# Side-chain changes in a minibinder against an archaeal ACT domain-containing protein

Target, an ACT domain-containing protein from Archaea: MIQIDVEIRNRPGELGKLAQVLGEAGVNIGHISAQAGKTRAYVSLIVDQTATARSALKAAGYAAAQRTVLIVRLKDKPAALGELARRLGDAGVNIDSVVHLETAGGFAQLAIGVDDLAKARGLV

Starting design, a 74-residue minibinder: SPREEERQAYLNEAAALFNAGQAYVSRGRLHEAERSLERSLATLREAAARGLDVSFAYALHEVRFNSVRRMIAS

The target site includes a helical face with Leu15 and Ala19, strand residues between Gly30 and Ala41, and loop residues such as Pro12, Gly13, Asn28 and Ile29. Leu101 and Glu102 add another piece of strand. All structures and binding effects described here are computational predictions, not measurements. Each step alters the incumbent, the best design so far, and is compared with it.

## Step 1: R64V

Binder Arg64, in helix 3, becomes a short, branched valine. The starting design has no reliably modelled position on the target, so the arginine has no assignable contacts. The calculation disfavors the change. The variant also lacks a reliable pose, leaving the cause unclear.

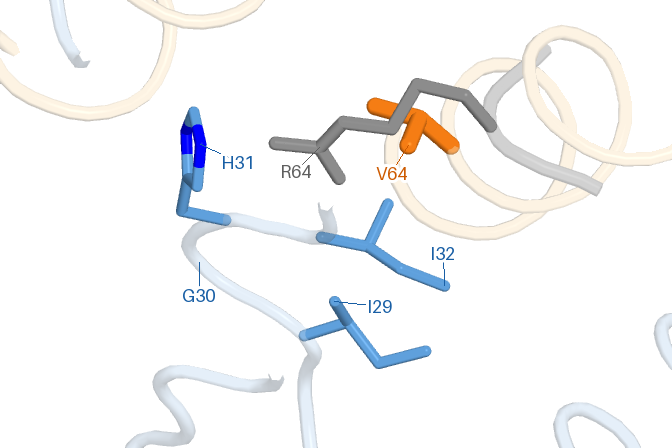
R64V near target Ile29, Gly30, His31 and Ile32, with the old side chain gray, the new one orange and target residues blue. These views use one predicted model apiece and draw its polar contacts as dashes; the text counts only contacts that most of the models share.

## Step 2: A59M

Methionine replaces binder Ala59 in helix 3, whose partners are likewise unknown. This variant is disfavored too, and the starting design remains the incumbent. The added hydrophobic bulk produces no dependable docking arrangement from which to read a reason.

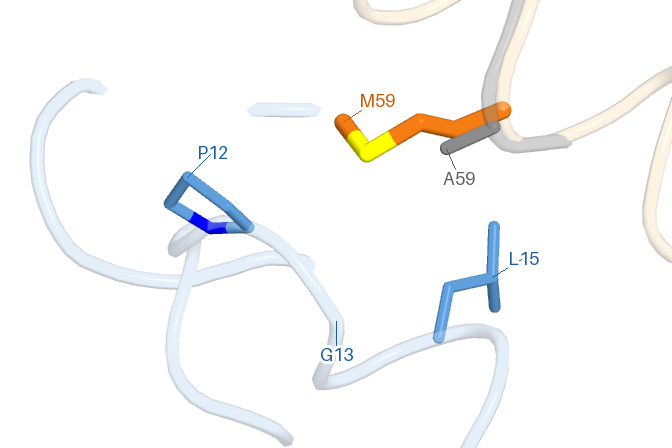
A59M with target Pro12, Gly13 and Leu15.

## Step 3: A23K

Binder Ala23, in helix 1 and also without defined contacts, becomes a positively charged lysine. The calculation is essentially indifferent, and the change is not kept. The binder's placement stays uncertain, so the result says little about this position.

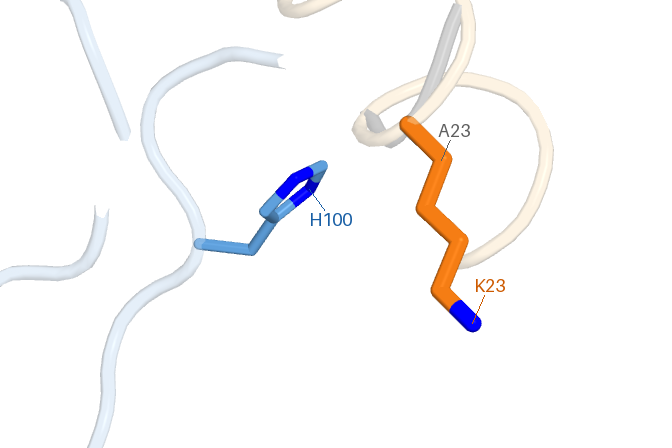
A23K near target His100, with the old binder superimposed on the new pose.

## Step 4: R7L + A59D

Binder Arg7 in helix 1 becomes leucine, and Ala59 becomes aspartate. Neither original residue has established partners. The pair is favored by the calculation and becomes the incumbent.

A credible pose now emerges. Leu7 has no persistent target contact, while Asp59 grazes target Pro12, Gly13 and Leu15. A carboxylate could suit this spot, where a loop leads into a helix and backbone amides are often exposed, but no such hydrogen bond is established. This step cannot divide the credit between the changes.

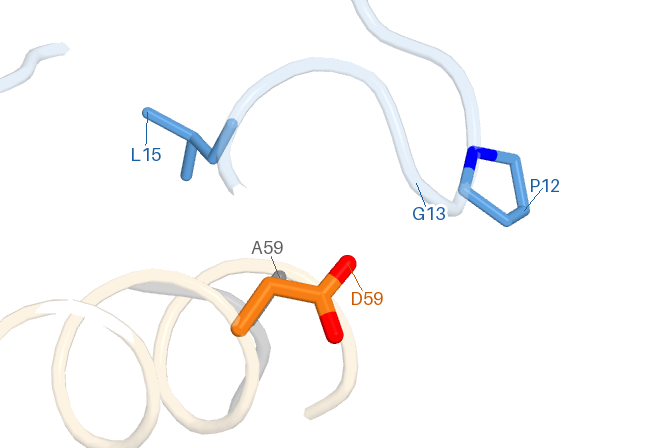
A59D beside target Pro12, Gly13 and Leu15.

## Step 5: F56M + V63I

Both changes lie in binder helix 3. Phe56 rests against target Leu15, Ala34, Gln35, Ala36 and Ala41, and Val63 against target Leu15 and Ala19. The calculation strongly disfavors the combination, which is dropped.

The pose is no longer reliable. Methionine may fill the patch less well than a flat ring, or the larger isoleucine may crowd the target helix; the two effects cannot be separated.

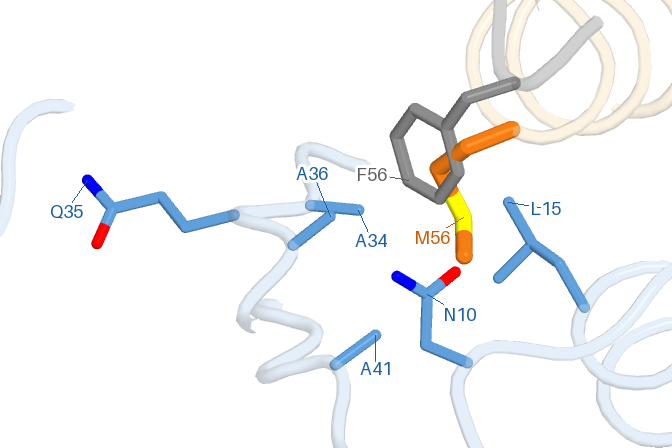
F56M among target Asn10, Leu15, Ala34, Gln35, Ala36 and Ala41.

## Step 6: N19D

Binder Asn19, in helix 1, only brushes target Leu101. Aspartate keeps its shape and adds a negative charge. The change is strongly favored, giving a new incumbent that carries R7L + A59D + N19D.

Asp19 makes no lasting contact with the target, so direct interactions do not explain the gain. An effect on the binder's own helix or on overall charge is possible.

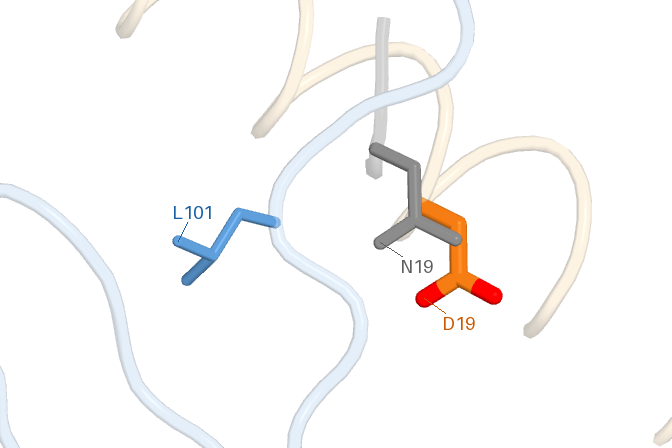
N19D near target Leu101.

## Step 7: Q22L + R64M

Binder Gln22, in helix 1, lies against target His31 and Ile32 and hydrogen-bonds to the Ile32 backbone. Binder Arg64 hydrogen-bonds to the backbone of target Ile29 and Gly30 and packs against Ile29 and Ile32. With both made nonpolar, the calculation shows no clear preference, and the incumbent stands.

Leu22 retains only the His31 contact, while Met64 covers target Ile29, Gly30 and Ile32. Elsewhere, binder Val25 reaches target Gly30, binder Ser67 bonds to the Ile29 backbone, and Phe56 loses target Gln35. Gains and losses may be cancelling.

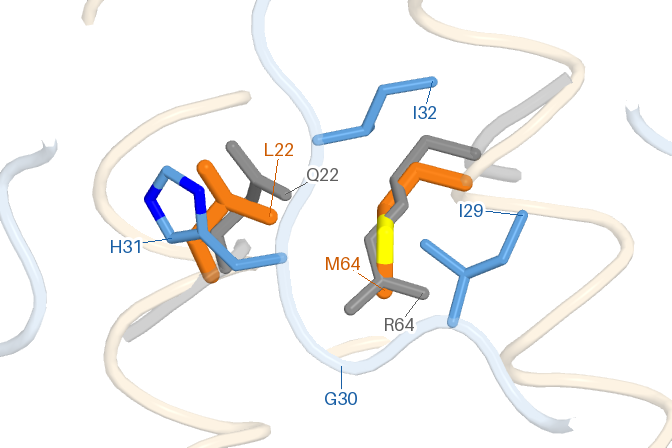
Q22L + R64M along target Ile29, Gly30, His31 and Ile32.

## Step 8: F56Y

Tyrosine adds a hydroxyl to binder Phe56, whose ring sits between target Leu15 and the strand residues Ala34, Gln35, Ala36 and Ala41. This single change is heavily disfavored and is discarded. No trustworthy pose remains. The largely nonpolar patch probably offers the hydroxyl too little room or no hydrogen-bonding partner.

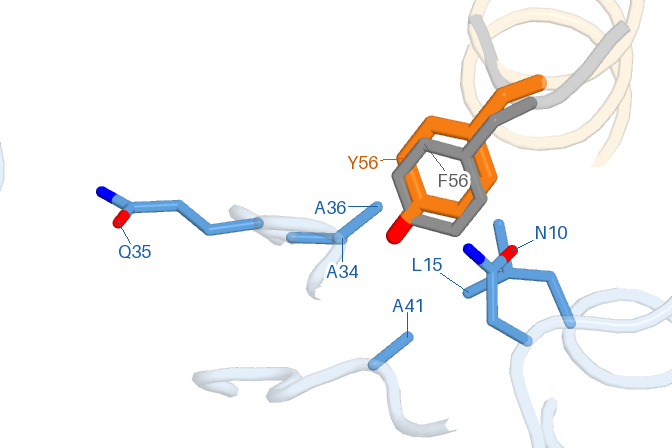
F56Y with target Asn10, Leu15, Ala34, Gln35, Ala36 and Ala41.

## Step 9: A23Y + D59N

Binder Ala23, which touches target Glu102, becomes tyrosine. Asp59, in light contact with target Pro12, Gly13 and Leu15, becomes its neutral counterpart asparagine. Together they are strongly disfavored, and neither is retained.

Tyr23 meets target Ala104 instead of Glu102, and Asn59 grazes only Leu15. Binder Asp19 now touches Glu102, while binder Arg27 loses its salt bridge to that residue and binder Val63 loses target Ala19. The bulky ring may shift the binder, though the missing charge at position 59 could also be responsible.

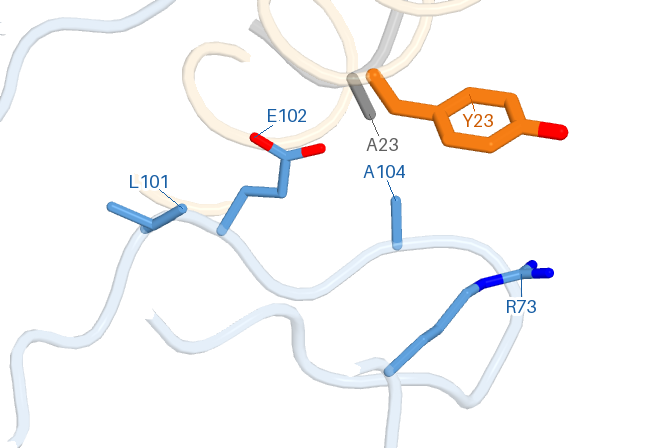
A23Y near target Arg73, Leu101, Glu102 and Ala104.

## Step 10: F56W

Tryptophan puts a larger ring system in place of binder Phe56, on the patch formed by target Leu15, Ala34, Gln35, Ala36 and Ala41. The calculation disfavors it by a wide margin, so phenylalanine stays.

Trp56 reaches the same residues apart from Gln35, a difference that hardly accounts for the penalty. Together with the tyrosine result, this suggests a close fit that tolerates extra size or polarity poorly.

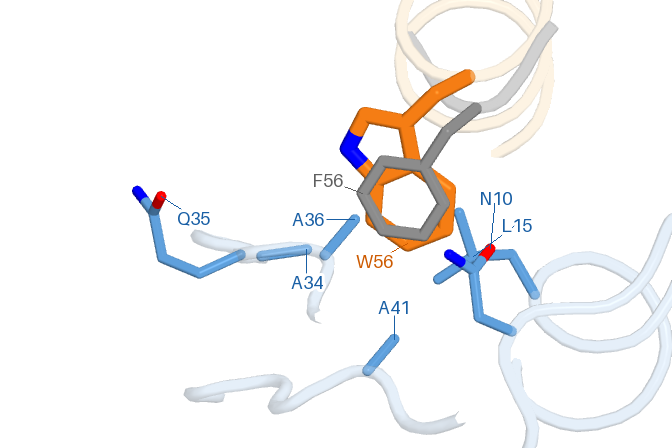
F56W against target Asn10, Leu15, Ala34, Gln35, Ala36 and Ala41.

## Step 11: A23G + F56Y

Glycine removes the methyl group with which binder Ala23 touches target Glu102, and tyrosine again replaces Phe56 beside target Leu15 and the alanine-rich strands. The pair is sharply disfavored and set aside.

The binder cannot be placed with confidence. F56Y alone has the same effect, so the cost of glycine, though it generally weakens helices, is unknown here.

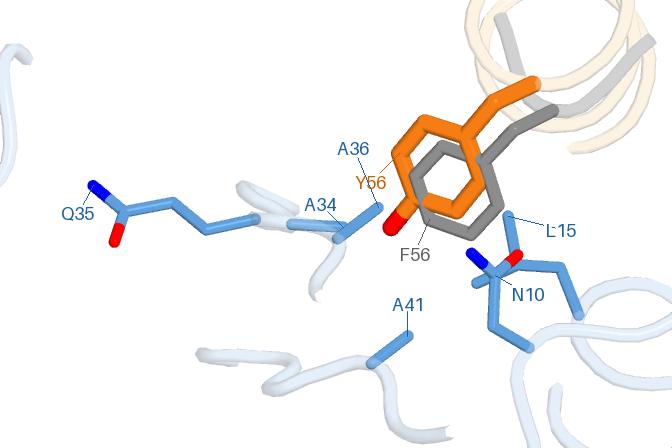
F56Y amid target Asn10, Leu15, Ala34, Gln35, Ala36 and Ala41.

## Step 12: Q22M

Methionine replaces binder Gln22, which contacts target His31 and Ile32 and bonds to the Ile32 backbone. The calculation strongly disfavors the swap, and the incumbent is unchanged.

The pose becomes uncertain. Methionine has a similar reach but cannot reproduce the amide's hydrogen bond, which may help align the binder on the strand. Leucine also lacks that bond in step 7, where the accompanying change may mask the cost.

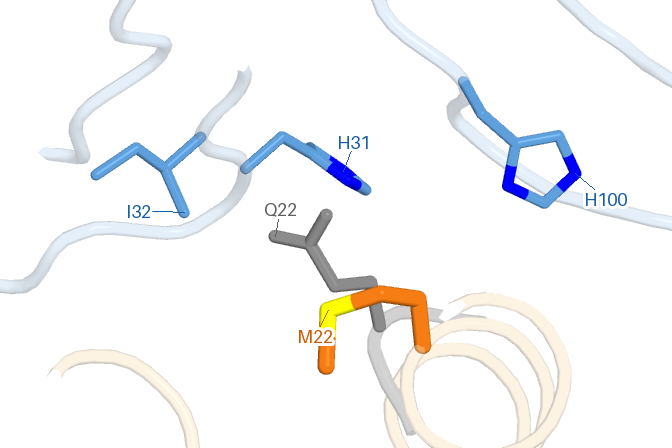
Q22M near target His31, Ile32 and His100.

## Step 13: D59A

Binder Asp59, which skims target Pro12, Gly13 and Leu15, reverts to alanine. The reversion is disfavored, so aspartate is carried forward.

Ala59 keeps only a faint contact with Leu15. Aspartate therefore contributes in its own right, whatever Leu7 does. Since methionine fares worse than alanine in the starting design, the benefit probably comes from a short polar or charged group near the loop more than from added bulk.

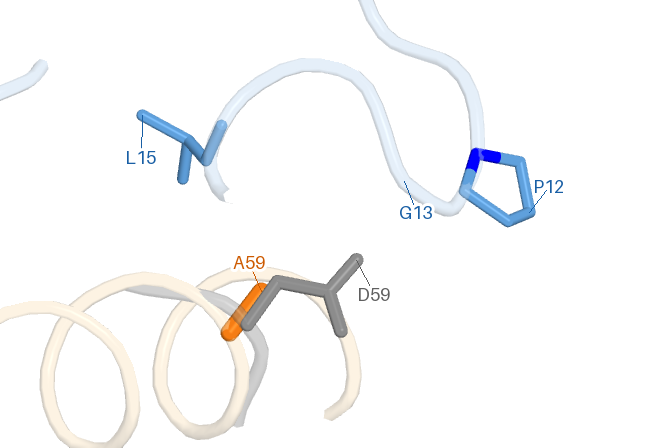
D59A beside target Pro12, Gly13 and Leu15.

## Step 14: R64M

Methionine replaces binder Arg64, this time with Gln22 intact. The arginine bonds to the backbone of target Ile29 and Gly30 and leans on Ile29 and Ile32. The calculation favors the change, which joins the incumbent.

Met64 gives up those hydrogen bonds and packs on target Ile29, Gly30 and Ile32. As in step 7, binder Val25 gains Gly30, Ser67 bonds to the Ile29 backbone, and Phe56 loses Gln35. A long, flexible, uncharged side chain seems to suit the isoleucines while letting Ser67 serve the backbone. Valine, tried in the starting design, may be too short and is less suited to a helix. The result also implies that Q22L offsets this gain in step 7.

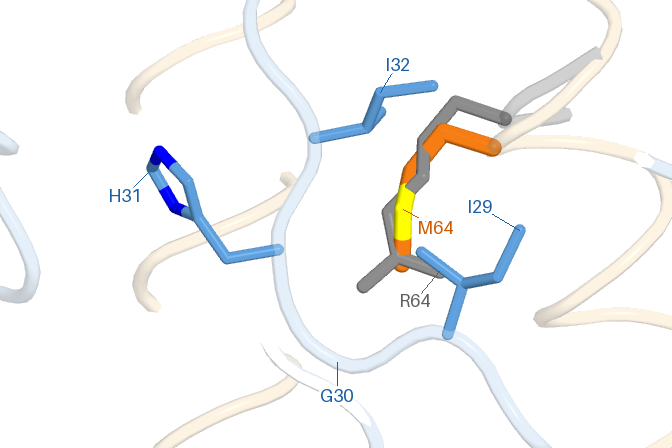
R64M against target Ile29, Gly30, His31 and Ile32.

## Step 15: R27Y

Binder Arg27, in helix 1, now has only marginal contact with target Glu102, and it becomes tyrosine. The change is neither favored nor disfavored, and arginine stays. Tyr27 packs against Glu102, which suggests that a ring contact and an opposite charge serve about equally here.

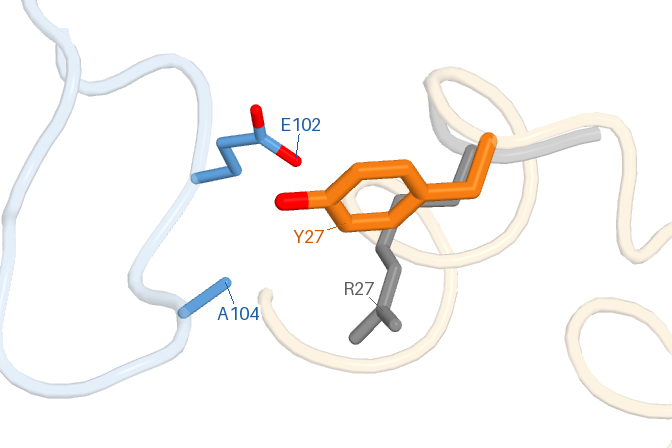
R27Y near target Glu102 and Ala104.

## Step 16: Q8E

Glutamate adds a negative charge in place of binder Gln8, a helix 1 residue with no regular target partner. The calculation finds little difference, and the change is not adopted. Glu8 also stays clear of the target, so adding negative charge does not by itself reproduce the gain from N19D.

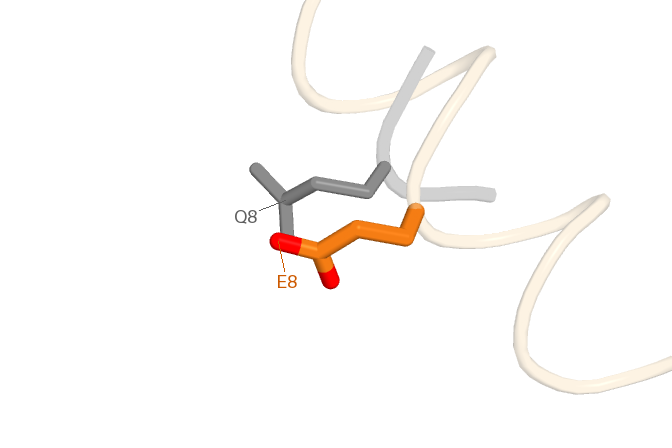
Q8E, with no target residue close enough to be drawn.

## The final design

The best design is the incumbent from step 14, carrying R7L + N19D + A59D + R64M. The calculation strongly favors it over the start, and its predicted interface is well defined.

Final sequence: SPREEELQAYLNEAAALFDAGQAYVSRGRLHEAERSLERSLATLREAAARGLDVSFAYDLHEVMFNSVRRMIAS

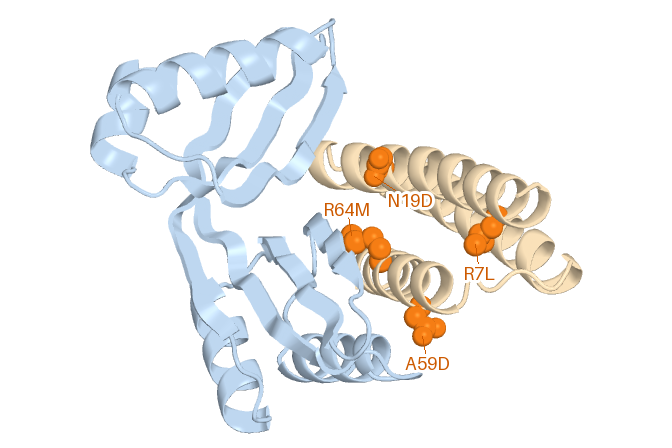
The final complex, with the target pale blue, the binder pale orange and side chains that differ from the start as orange spheres.

## What the target wants from a binder

The predictions favor a mostly nonpolar face on binder helix 3. Phe56 covers target Leu15, Ala34, Ala36 and Ala41, and is preferred to both tyrosine and tryptophan. Leu60 lies on target Ile32 and Ala34, and Val63 on Leu15 and Ala19. Position 64 does best with methionine, spanning target Ile29, Gly30 and Ile32. Binder Val25 and Met71 extend the packing to target Gly30 and Asn28, respectively, although they and Leu60 are never varied.

Polar groups are favored at particular places. Binder Gln22 hydrogen-bonds to the target Ile32 backbone, and the untested Ser67 to the Ile29 backbone. Aspartate is preferred at binder position 59, beside target Leu15, and at position 19 for reasons the contacts leave open. Binder Ala23 touches target Glu102, but no step isolates a need for a small residue there. Positions 8 and 27 tolerate the alternatives tried.

The calculations argue most clearly against enlarging or hydroxylating the ring of binder Phe56 and against replacing the amide of Gln22 with a nonpolar side chain.